Client: A lone phenylalanine, next to a pair of helical arginines, marks the site on my target, a pyridoxamine 5'-phosphate oxidase N-terminal domain-containing protein.

Target: MRSFLVFSYYTSAMSKIIGEALDEKSFKQFRARESTVVVATITNNGYPNTTPVHLITAVNKKTLLLAMNRNHQGVINIRHEQKIMLSLCEKNNLNISVRCNAEVFKERMECSLAMCIVKAAVIDIKDDSTHSETISGIRYRCKTERGKRFIQDVFDELETYIE

Starting minibinder, 86 residues: SPEKEEALEVFLEALASPLKYFLQDVQRAISKYENSTGPEGTPEGLQAALKKYGAEFIDDVNGNLALFQQRIADIEAEEAARAKAQ

This is the structural model for those sequences.
């Protein structure tokens, strides 16, 4: 009895597609310079690769920009297969998966030549909420003042593409 | 190989930003040494600041080196897999 009720409970709370663009809540969260997203990319052996990325912003409700090192496996994978998934678990019970086509939009950032800008074009949004309430996301803190300047420089450059 | 050469180029290019920030930190430390009446305005304060910033620069280089080494390892694994398939 308990296993069936738990099973039923989880299936009734399973995710669903809720749109083909970011809603206002998600858009504002991506613009806040605080969130960490898990980026899933497809490797050449068929297994997914995942990495947390906090250098991400939304240009508009259909377009996200990520700053990533050009040697990072996620960037290598994107060059071969554009299909990616972004997973965001955040405060105010914001739990979404964002299916995107991604490409390297700018090969070398002005603020750091080893960093590129990945542009992720939103295909659809899946609501991943369950019975549990997400009250916070992954937060980061710079260890040094130099790290704070680097982060600021990266976001300043990404935000030059906001219209 | 071309992939390894690109990985090396990315690593070498990654040194420019850490160097830029290190030089900014050094300039700031010298300014505080010249203008502060507190601990940062002493020779000992300047030396401690420069040592801290040097260590931070080396940390950045090491982080980028680790990414480069991982990329090289991945390339070599891919090359070995191709050779085995032939």
């Amino acid at each position: 009895m308990r296993s069936f009720l738990v099973f039923s409970y989880y299936t009734s709370a399973m995710s669903k597609i809720i749109g083909e663009a970011l809603d206002e809540k998600s858009f504002k969260q991506f613009r806040a310079r605080e969130s960490t997203v898990v980026v899933a990319t497809i490797t050449n052996n068929g297994y997914p690769n995942t990495t947390p990325v906090h250098l991400i912003t939304a240009v508009n409700k259909k377009t996200l920009l990520l700053a990533m090192n050009r040697n990072h496996q996620g960037v290598i994978n994107i060059r071969h297969e554009q299909k990616i998934m972004l997973s965001l678990c955040e405060k105010n019970n914001l739990n979404i998966s964002v299916r995107c086509n991604a490409e390297v939009f700018k090969e070398r950032m002005e603020c750091s030549l080893a960093m590129c800008i990945v542009k992720a074009a939103v295909i659809d949004i899946k609501d991943d909420s369950t019975h549990s309430e997400t009250i916070s996301g992954i937060r980061y803190r710079c260890k040094t003042e130099r790290g704070k300047r680097f982060i600021q420089d990266v976001f300043d450059e990404l935000e030059t593409y906001i219209e | 190989s071309p992939e390894k050469e690109e990985a090396l180029e990315v690593f070498l290019e990654a040194l420019a930003s850490p160097l830029k920030y290190f030089l900014q930190d050094v300039q700031r430390a010298i300014s505080k040494y010249e203008n502060s009446t507190g601990p940062e305005g002493t020779p000992e304060g300047l030396q401690a600041a420069l040592k801290k910033y040097g260590a931070e620069f080396i940390d950045d280089v090491n982080g980028n080196l680790a990414l480069f080494q991982q990329r090289i390892a991945d390339i070599e694994a891919e090359e070995a897999a191709r050779a085995k398939a032939q």

Consultant: That is target Phe150, beside Arg146 and Arg149. All structures and outcomes here are computed, not measured.

Client: Does p.Lys51Glu hold the target more firmly? Binder Lys51, on helix 2, has no stable target contact.

Consultant: No, about as firmly, by prediction. Glutamate finds no partner either, so the start remains the running best.

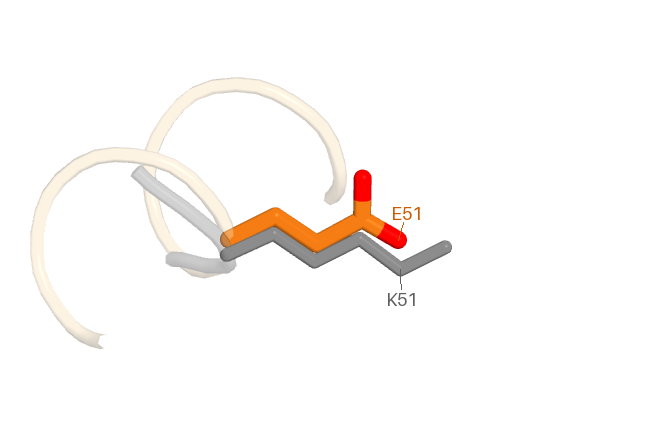
Close-up of p.Lys51Glu, old side chain gray and new orange, with no target residue (otherwise blue) near enough to draw. Throughout, dashed lines are the polar contacts of just the one model drawn; the text counts only contacts that most of the models share.

Client: What should I expect from p.Glu13Val + p.Ala14Tyr? On helix 1, Glu13 salt-bridges target Arg70 and Arg108 and rests against Leu113; binder Ala14 grazes target Ala114.

Consultant: Diminished binding is expected, with no reliable pose. Lost charge pairing or added bulk could be responsible.

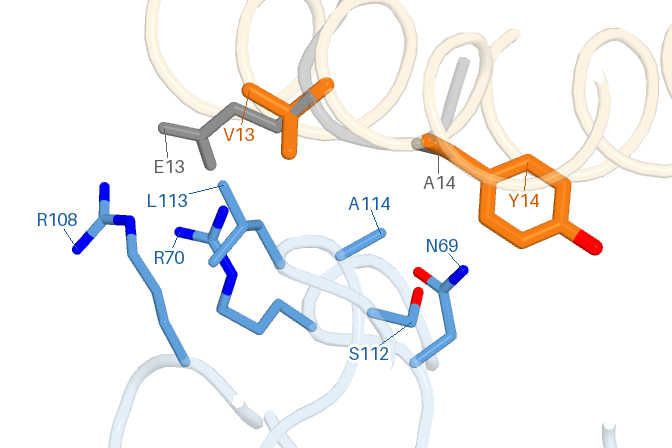
p.Glu13Val + p.Ala14Tyr with target Arg70, Arg108, Leu113 and Ala114.

Client: Would p.Lys20Tyr + p.Asp74Ser give me a better binder? Lys20 on helix 1 brushes target Cys111 and Asp153; Asp74 on helix 2 brushes target Gln73.

Consultant: No, a roughly equivalent one, as modelled. Ser74 hydrogen-bonds to target Gln73, Tyr20 has no lasting contact, and binder Ser17 loses its bond to target Cys111's backbone. Gain and loss may cancel.

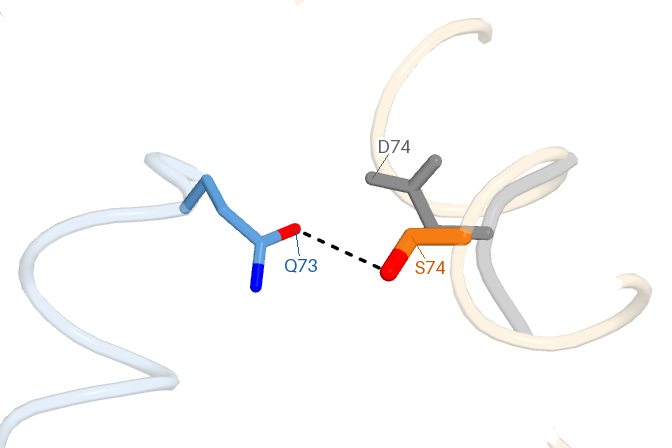
p.Asp74Ser with target Gln73.

Client: Your verdict on p.Leu67Met: tighter, looser or the same? Leu67, on helix 2, lies against target Asn69.

Consultant: About the same, by prediction. Methionine reaches target Asn69 and Asn71, while binder Ser17 slips off target Ser112. Either hydrophobic side chain seems adequate.

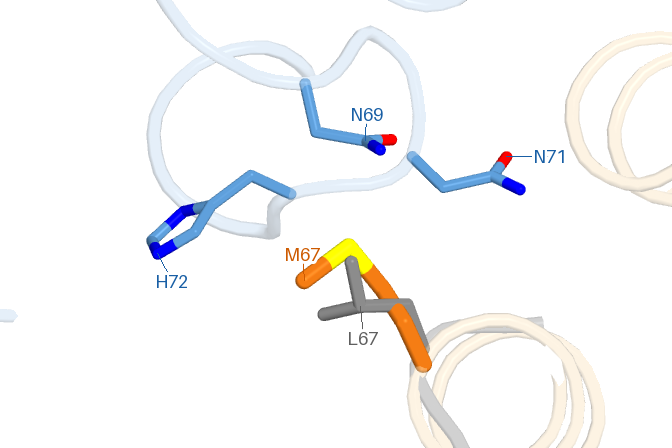
p.Leu67Met with target Asn69, Asn71 and His72.

Client: Does p.Glu13Trp + p.Leu67Thr bind more firmly? It replaces the partner of target Arg70 and Arg108, and the leucine against target Asn69.

Consultant: No, less firmly, as computed. Trp13 still touches target Leu113 but cannot form salt bridges, and the shorter Thr67 only skims target Asn69, Asn71 and His72. Either loss could matter.

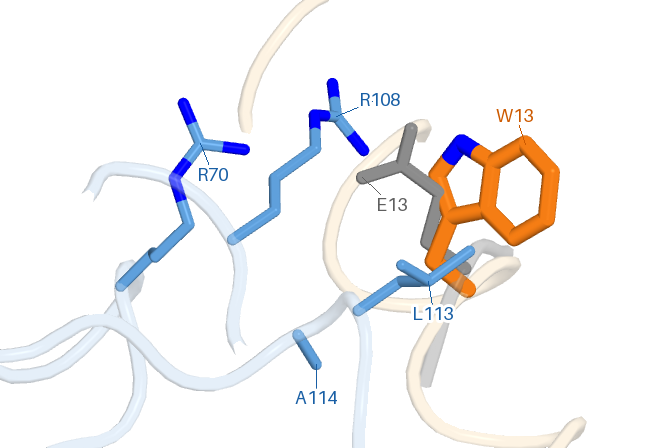
p.Glu13Trp with target Arg70, Arg108 and Leu113.

Client: What is the expected effect of p.Glu56Lys + p.Asp60Phe? On helix 2, Glu56 leans on target Thr144, and Asp60 salt-bridges target Arg146.

Consultant: Greatly diminished binding is expected, and no dependable pose emerges. Removing both acids near an arginine probably spoils the charge match, though their effects cannot be separated.

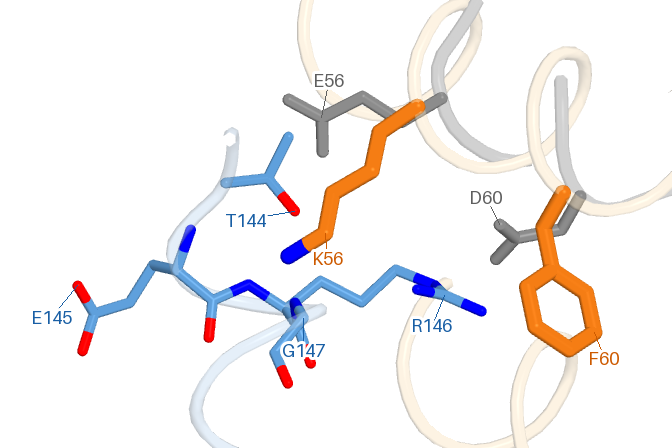
p.Glu56Lys + p.Asp60Phe laid onto the earlier pose, with target Thr144 and Arg146.

Client: Would p.Tyr21Leu + p.Phe68Lys be an improvement? Tyr21, on helix 1, nestles among target Arg146, Arg149, Phe150 and Asp153, hydrogen-bonding to the aspartate. Phe68, on helix 2, grazes target Asn71.

Consultant: No, a far worse binder is predicted, with its placement uncertain. Leucine lacks the ring and hydroxyl that seem to suit this patch, but replacing Phe68 may also hurt.

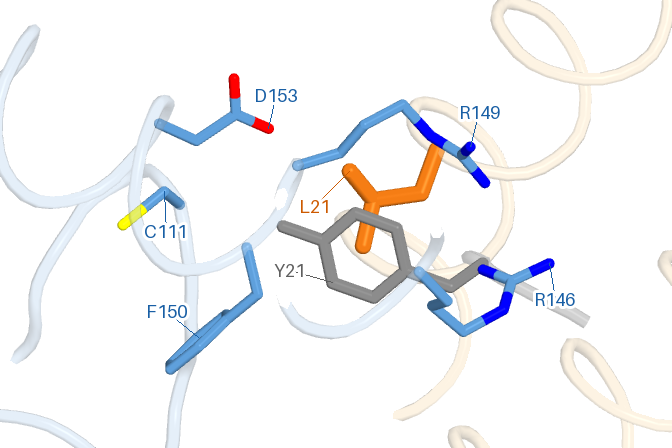
p.Tyr21Leu with target Arg146, Arg149, Phe150 and Asp153.

Client: Tighter, looser or the same for p.Pro18Ile + p.Lys84Ala? Pro18 on helix 1 just reaches target Arg146; Lys84 on helix 2 has no persistent contact.

Consultant: Much tighter, by prediction, making this variant the running best. Neither position gains contacts, but binder Glu13 now packs against target Ala114, and binder Arg28 against target Arg149. Binder Ser17 moves its hydrogen bond from target Cys111 to Ser112. Removing proline may steady the helix, though neither change is tested alone.

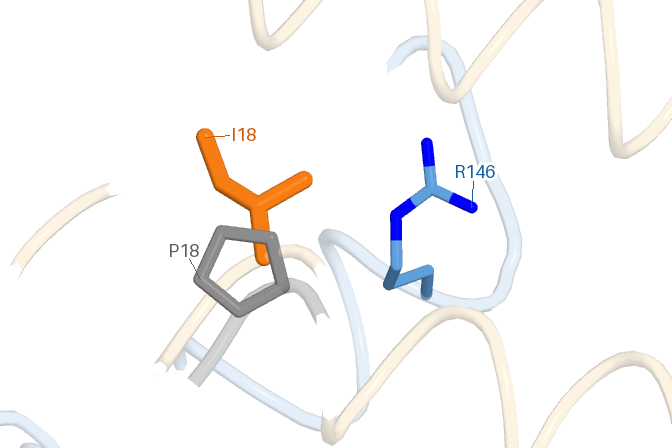
p.Pro18Ile with target Arg146.

Client: Is the target held more firmly with p.Glu6Arg + p.Tyr21Met? Glu6, on helix 1, pairs with target Arg70 near Glu107; binder Tyr21 retains its patch and also hydrogen-bonds with target Arg149 through backbone.

Consultant: No, far less firmly, as modelled. Arg6 finds no partner, and Met21 still touches target Arg146 and Phe150 but loses Asp153. Both lost polar contacts plausibly contribute.

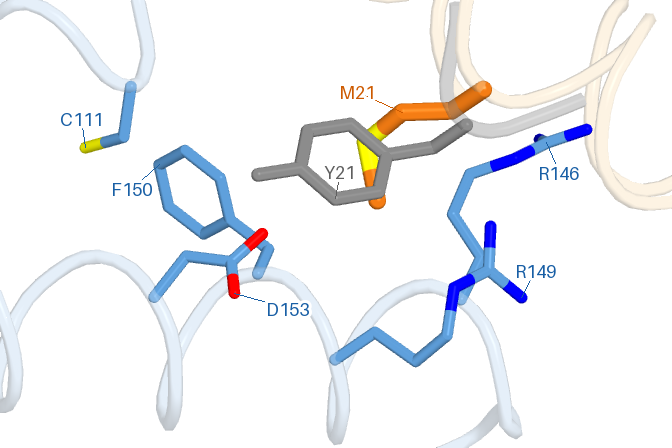
p.Tyr21Met with target Arg146, Arg149, Phe150 and Asp153.

Client: For my report, what should p.Phe57Ile do? Phe57, on helix 2, lightly touches target Arg146.

Consultant: It is expected to enhance binding, and is carried into the running best. Isoleucine touches just as lightly, and binder Asp25 loses a salt bridge to target Arg146, so the contacts don't explain the gain.

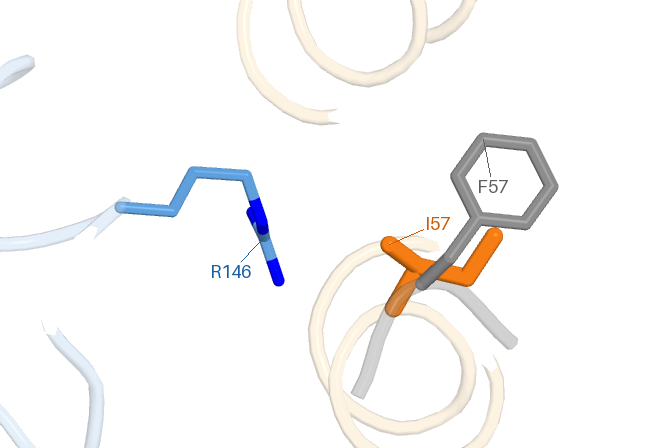
p.Phe57Ile with target Arg146.

Client: Would ordering p.Ile57Asp, at that same glancing contact with target Arg146, get me a better binder?

Consultant: No, a far worse one is predicted, without a trustworthy pose. Despite the nearby arginine, this position may need a hydrophobic residue to support the binder's fold.

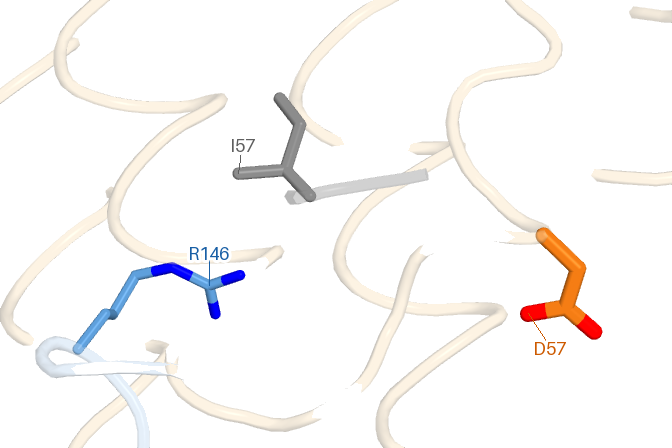
p.Ile57Asp laid onto the earlier pose, with target Arg146.

Client: What is your verdict on p.Arg28Met? Arg28, on helix 1, presses against the like-charged target Arg149.

Consultant: About the same computed binding. Methionine keeps the packing without the charge, suggesting that the repulsion costs little.

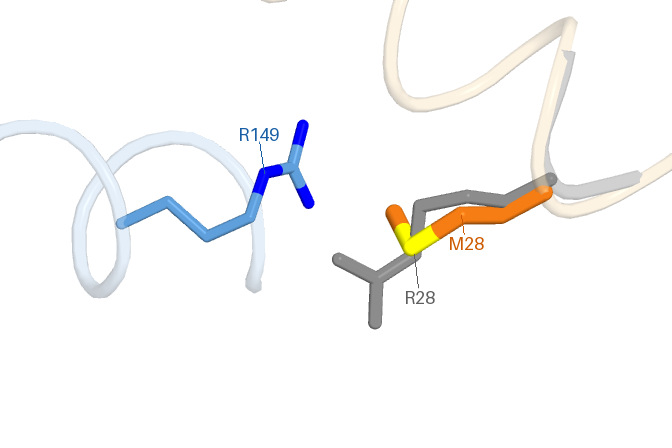
p.Arg28Met with target Arg149.

Client: I'm curious whether p.Glu13Arg binds more firmly. Glu13 bridges target Arg70 and Arg108 and touches Leu113 and Ala114.

Consultant: No, far less firmly, by prediction. Arg13 keeps the packing but loses both bridges and puts positive charge beside target Arg108. Together with the valine and tryptophan variants, this argues for an acid here.

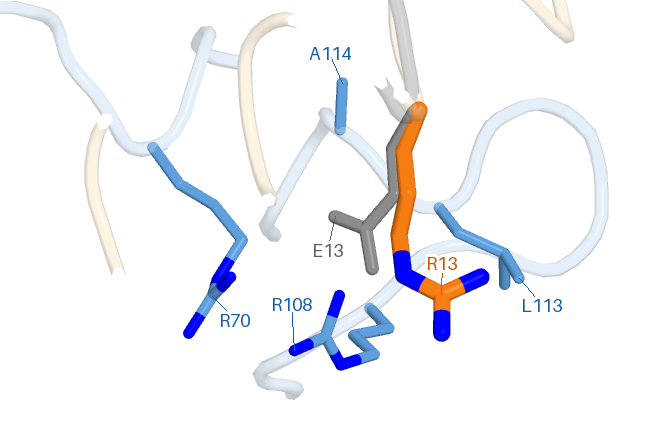
p.Glu13Arg with target Arg70, Arg108, Leu113 and Ala114.

Client: What effect should p.Asn64Gln have? Asn64, on helix 2, now only brushes target Asn69.

Consultant: Essentially none is expected. The longer glutamine hydrogen-bonds to target Asn69, perhaps merely replacing bonds to water.

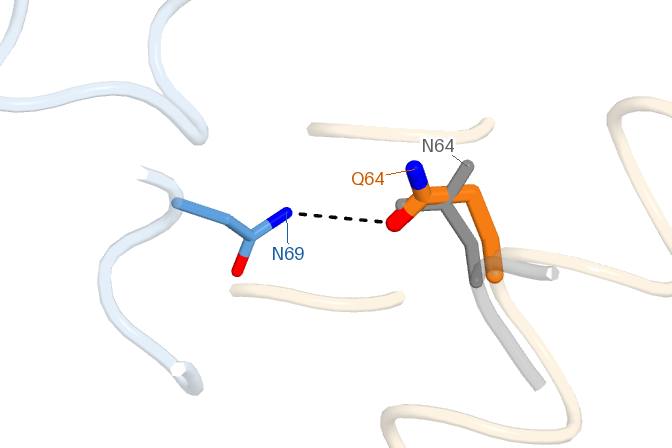
p.Asn64Gln with target Asn69.

Client: Would p.Lys20Trp + p.Tyr21Glu make a better binder? Lys20 now hydrogen-bonds to target Cys111's backbone, and Tyr21 occupies the patch around target Phe150.

Consultant: No, a far worse one, as computed, with no settled pose. Glutamate gives up aromatic packing and may repel target Asp153, while tryptophan could forfeit the lysine's bond.

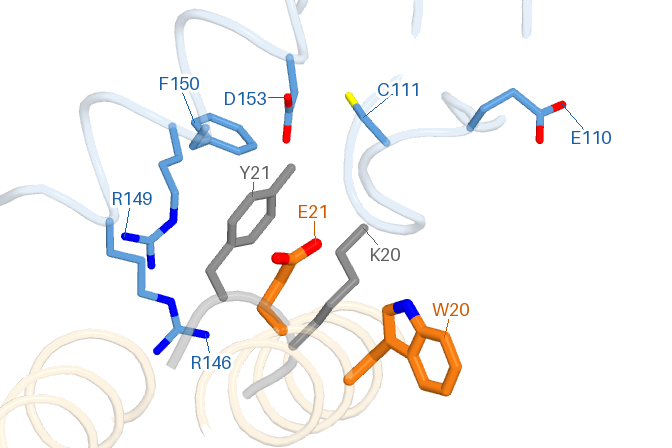
p.Lys20Trp + p.Tyr21Glu with target Cys111, Arg149, Phe150 and Asp153.

Client: Is p.Gln27Arg + p.Arg28Met tighter, looser or the same? On helix 1, Gln27 lacks a regular partner, and Arg28 meets target Arg149.

Consultant: About the same, as modelled. Arg27 stays unengaged and Met28 only skims target Arg149, so this edge appears tolerant.

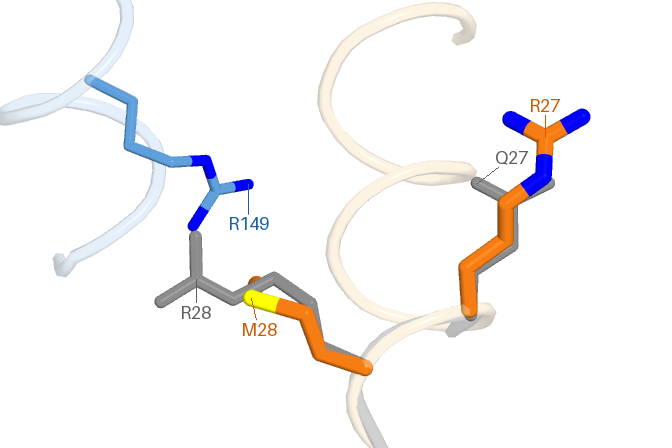
p.Gln27Arg + p.Arg28Met with target Arg149.

Client: Does p.Glu6Asn + p.Arg71Phe give a firmer hold? Glu6 pairs with target Arg70; binder Arg71, on helix 2, lies against target Asn71 and Ile76.

Consultant: No, a far weaker one is predicted. Phe71 keeps those contacts, while Asn6 scarcely reaches target Arg70. The lost salt bridge is a plausible cause, but neither change is isolated.

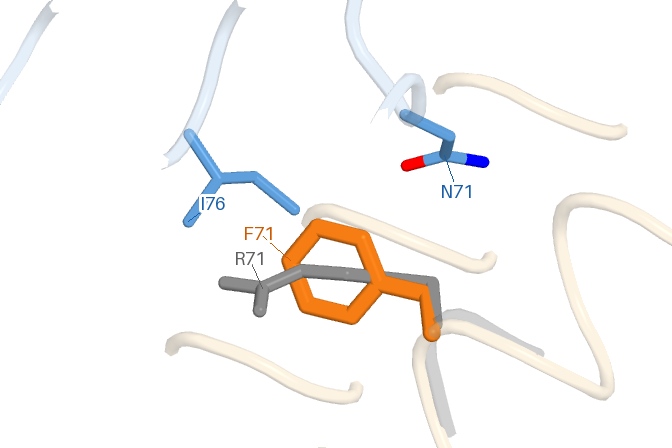
p.Arg71Phe with target Asn71 and Ile76.

Client: What do you expect of p.Glu56Leu + p.Asn64Tyr? Glu56 touches target Thr144 and has a backbone hydrogen bond with Arg146; binder Asn64 brushes target Asn69.

Consultant: Greatly diminished binding is expected. Both new residues keep those contacts, which leaves the drop unexplained. Lost negative charge or tyrosine's bulk might contribute.

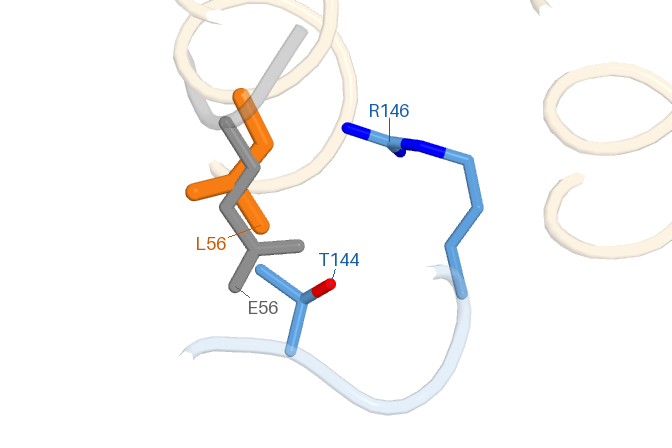
p.Glu56Leu with target Thr144 and Arg146.

Client: Which design comes out best overall?

Consultant: The one carrying p.Pro18Ile + p.Phe57Ile + p.Lys84Ala, predicted to bind far better than the start, with a confidently modelled interface.

Its sequence: SPEKEEALEVFLEALASILKYFLQDVQRAISKYENSTGPEGTPEGLQAALKKYGAEIIDDVNGNLALFQQRIADIEAEEAARAAAQ

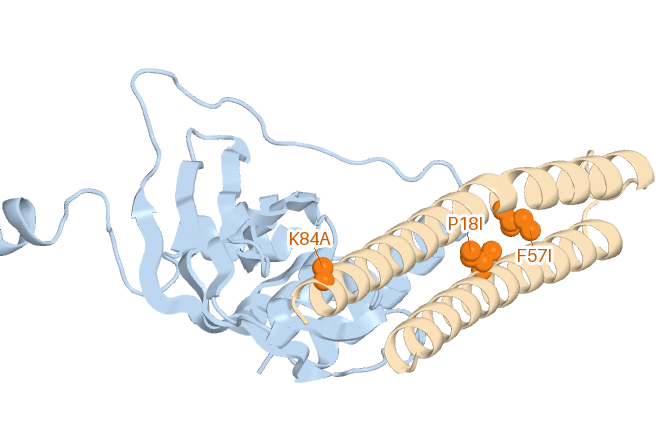
The final complex, target pale blue and binder pale orange, with side chains that differ from the start as orange spheres.

Client: So what does this target want from a binder?

Consultant: The predictions favor acids facing its arginines. The clearest case is binder Glu13, at target Arg70 and Arg108; paired changes also point to binder Glu6, Glu56 and Asp60. They favor Tyr21 too, again only through paired changes, for packing against target Phe150 and hydrogen-bonding to Asp153.

Behind those contacts, they favor isoleucine at binder position 57 and, tentatively, isoleucine over proline at 18. Methionine is tolerated at 28 and 67, and extra peripheral hydrogen bonds bring no evident gain. They advise against reversing or removing the interface acids, replacing Tyr21, or putting aspartate at 57.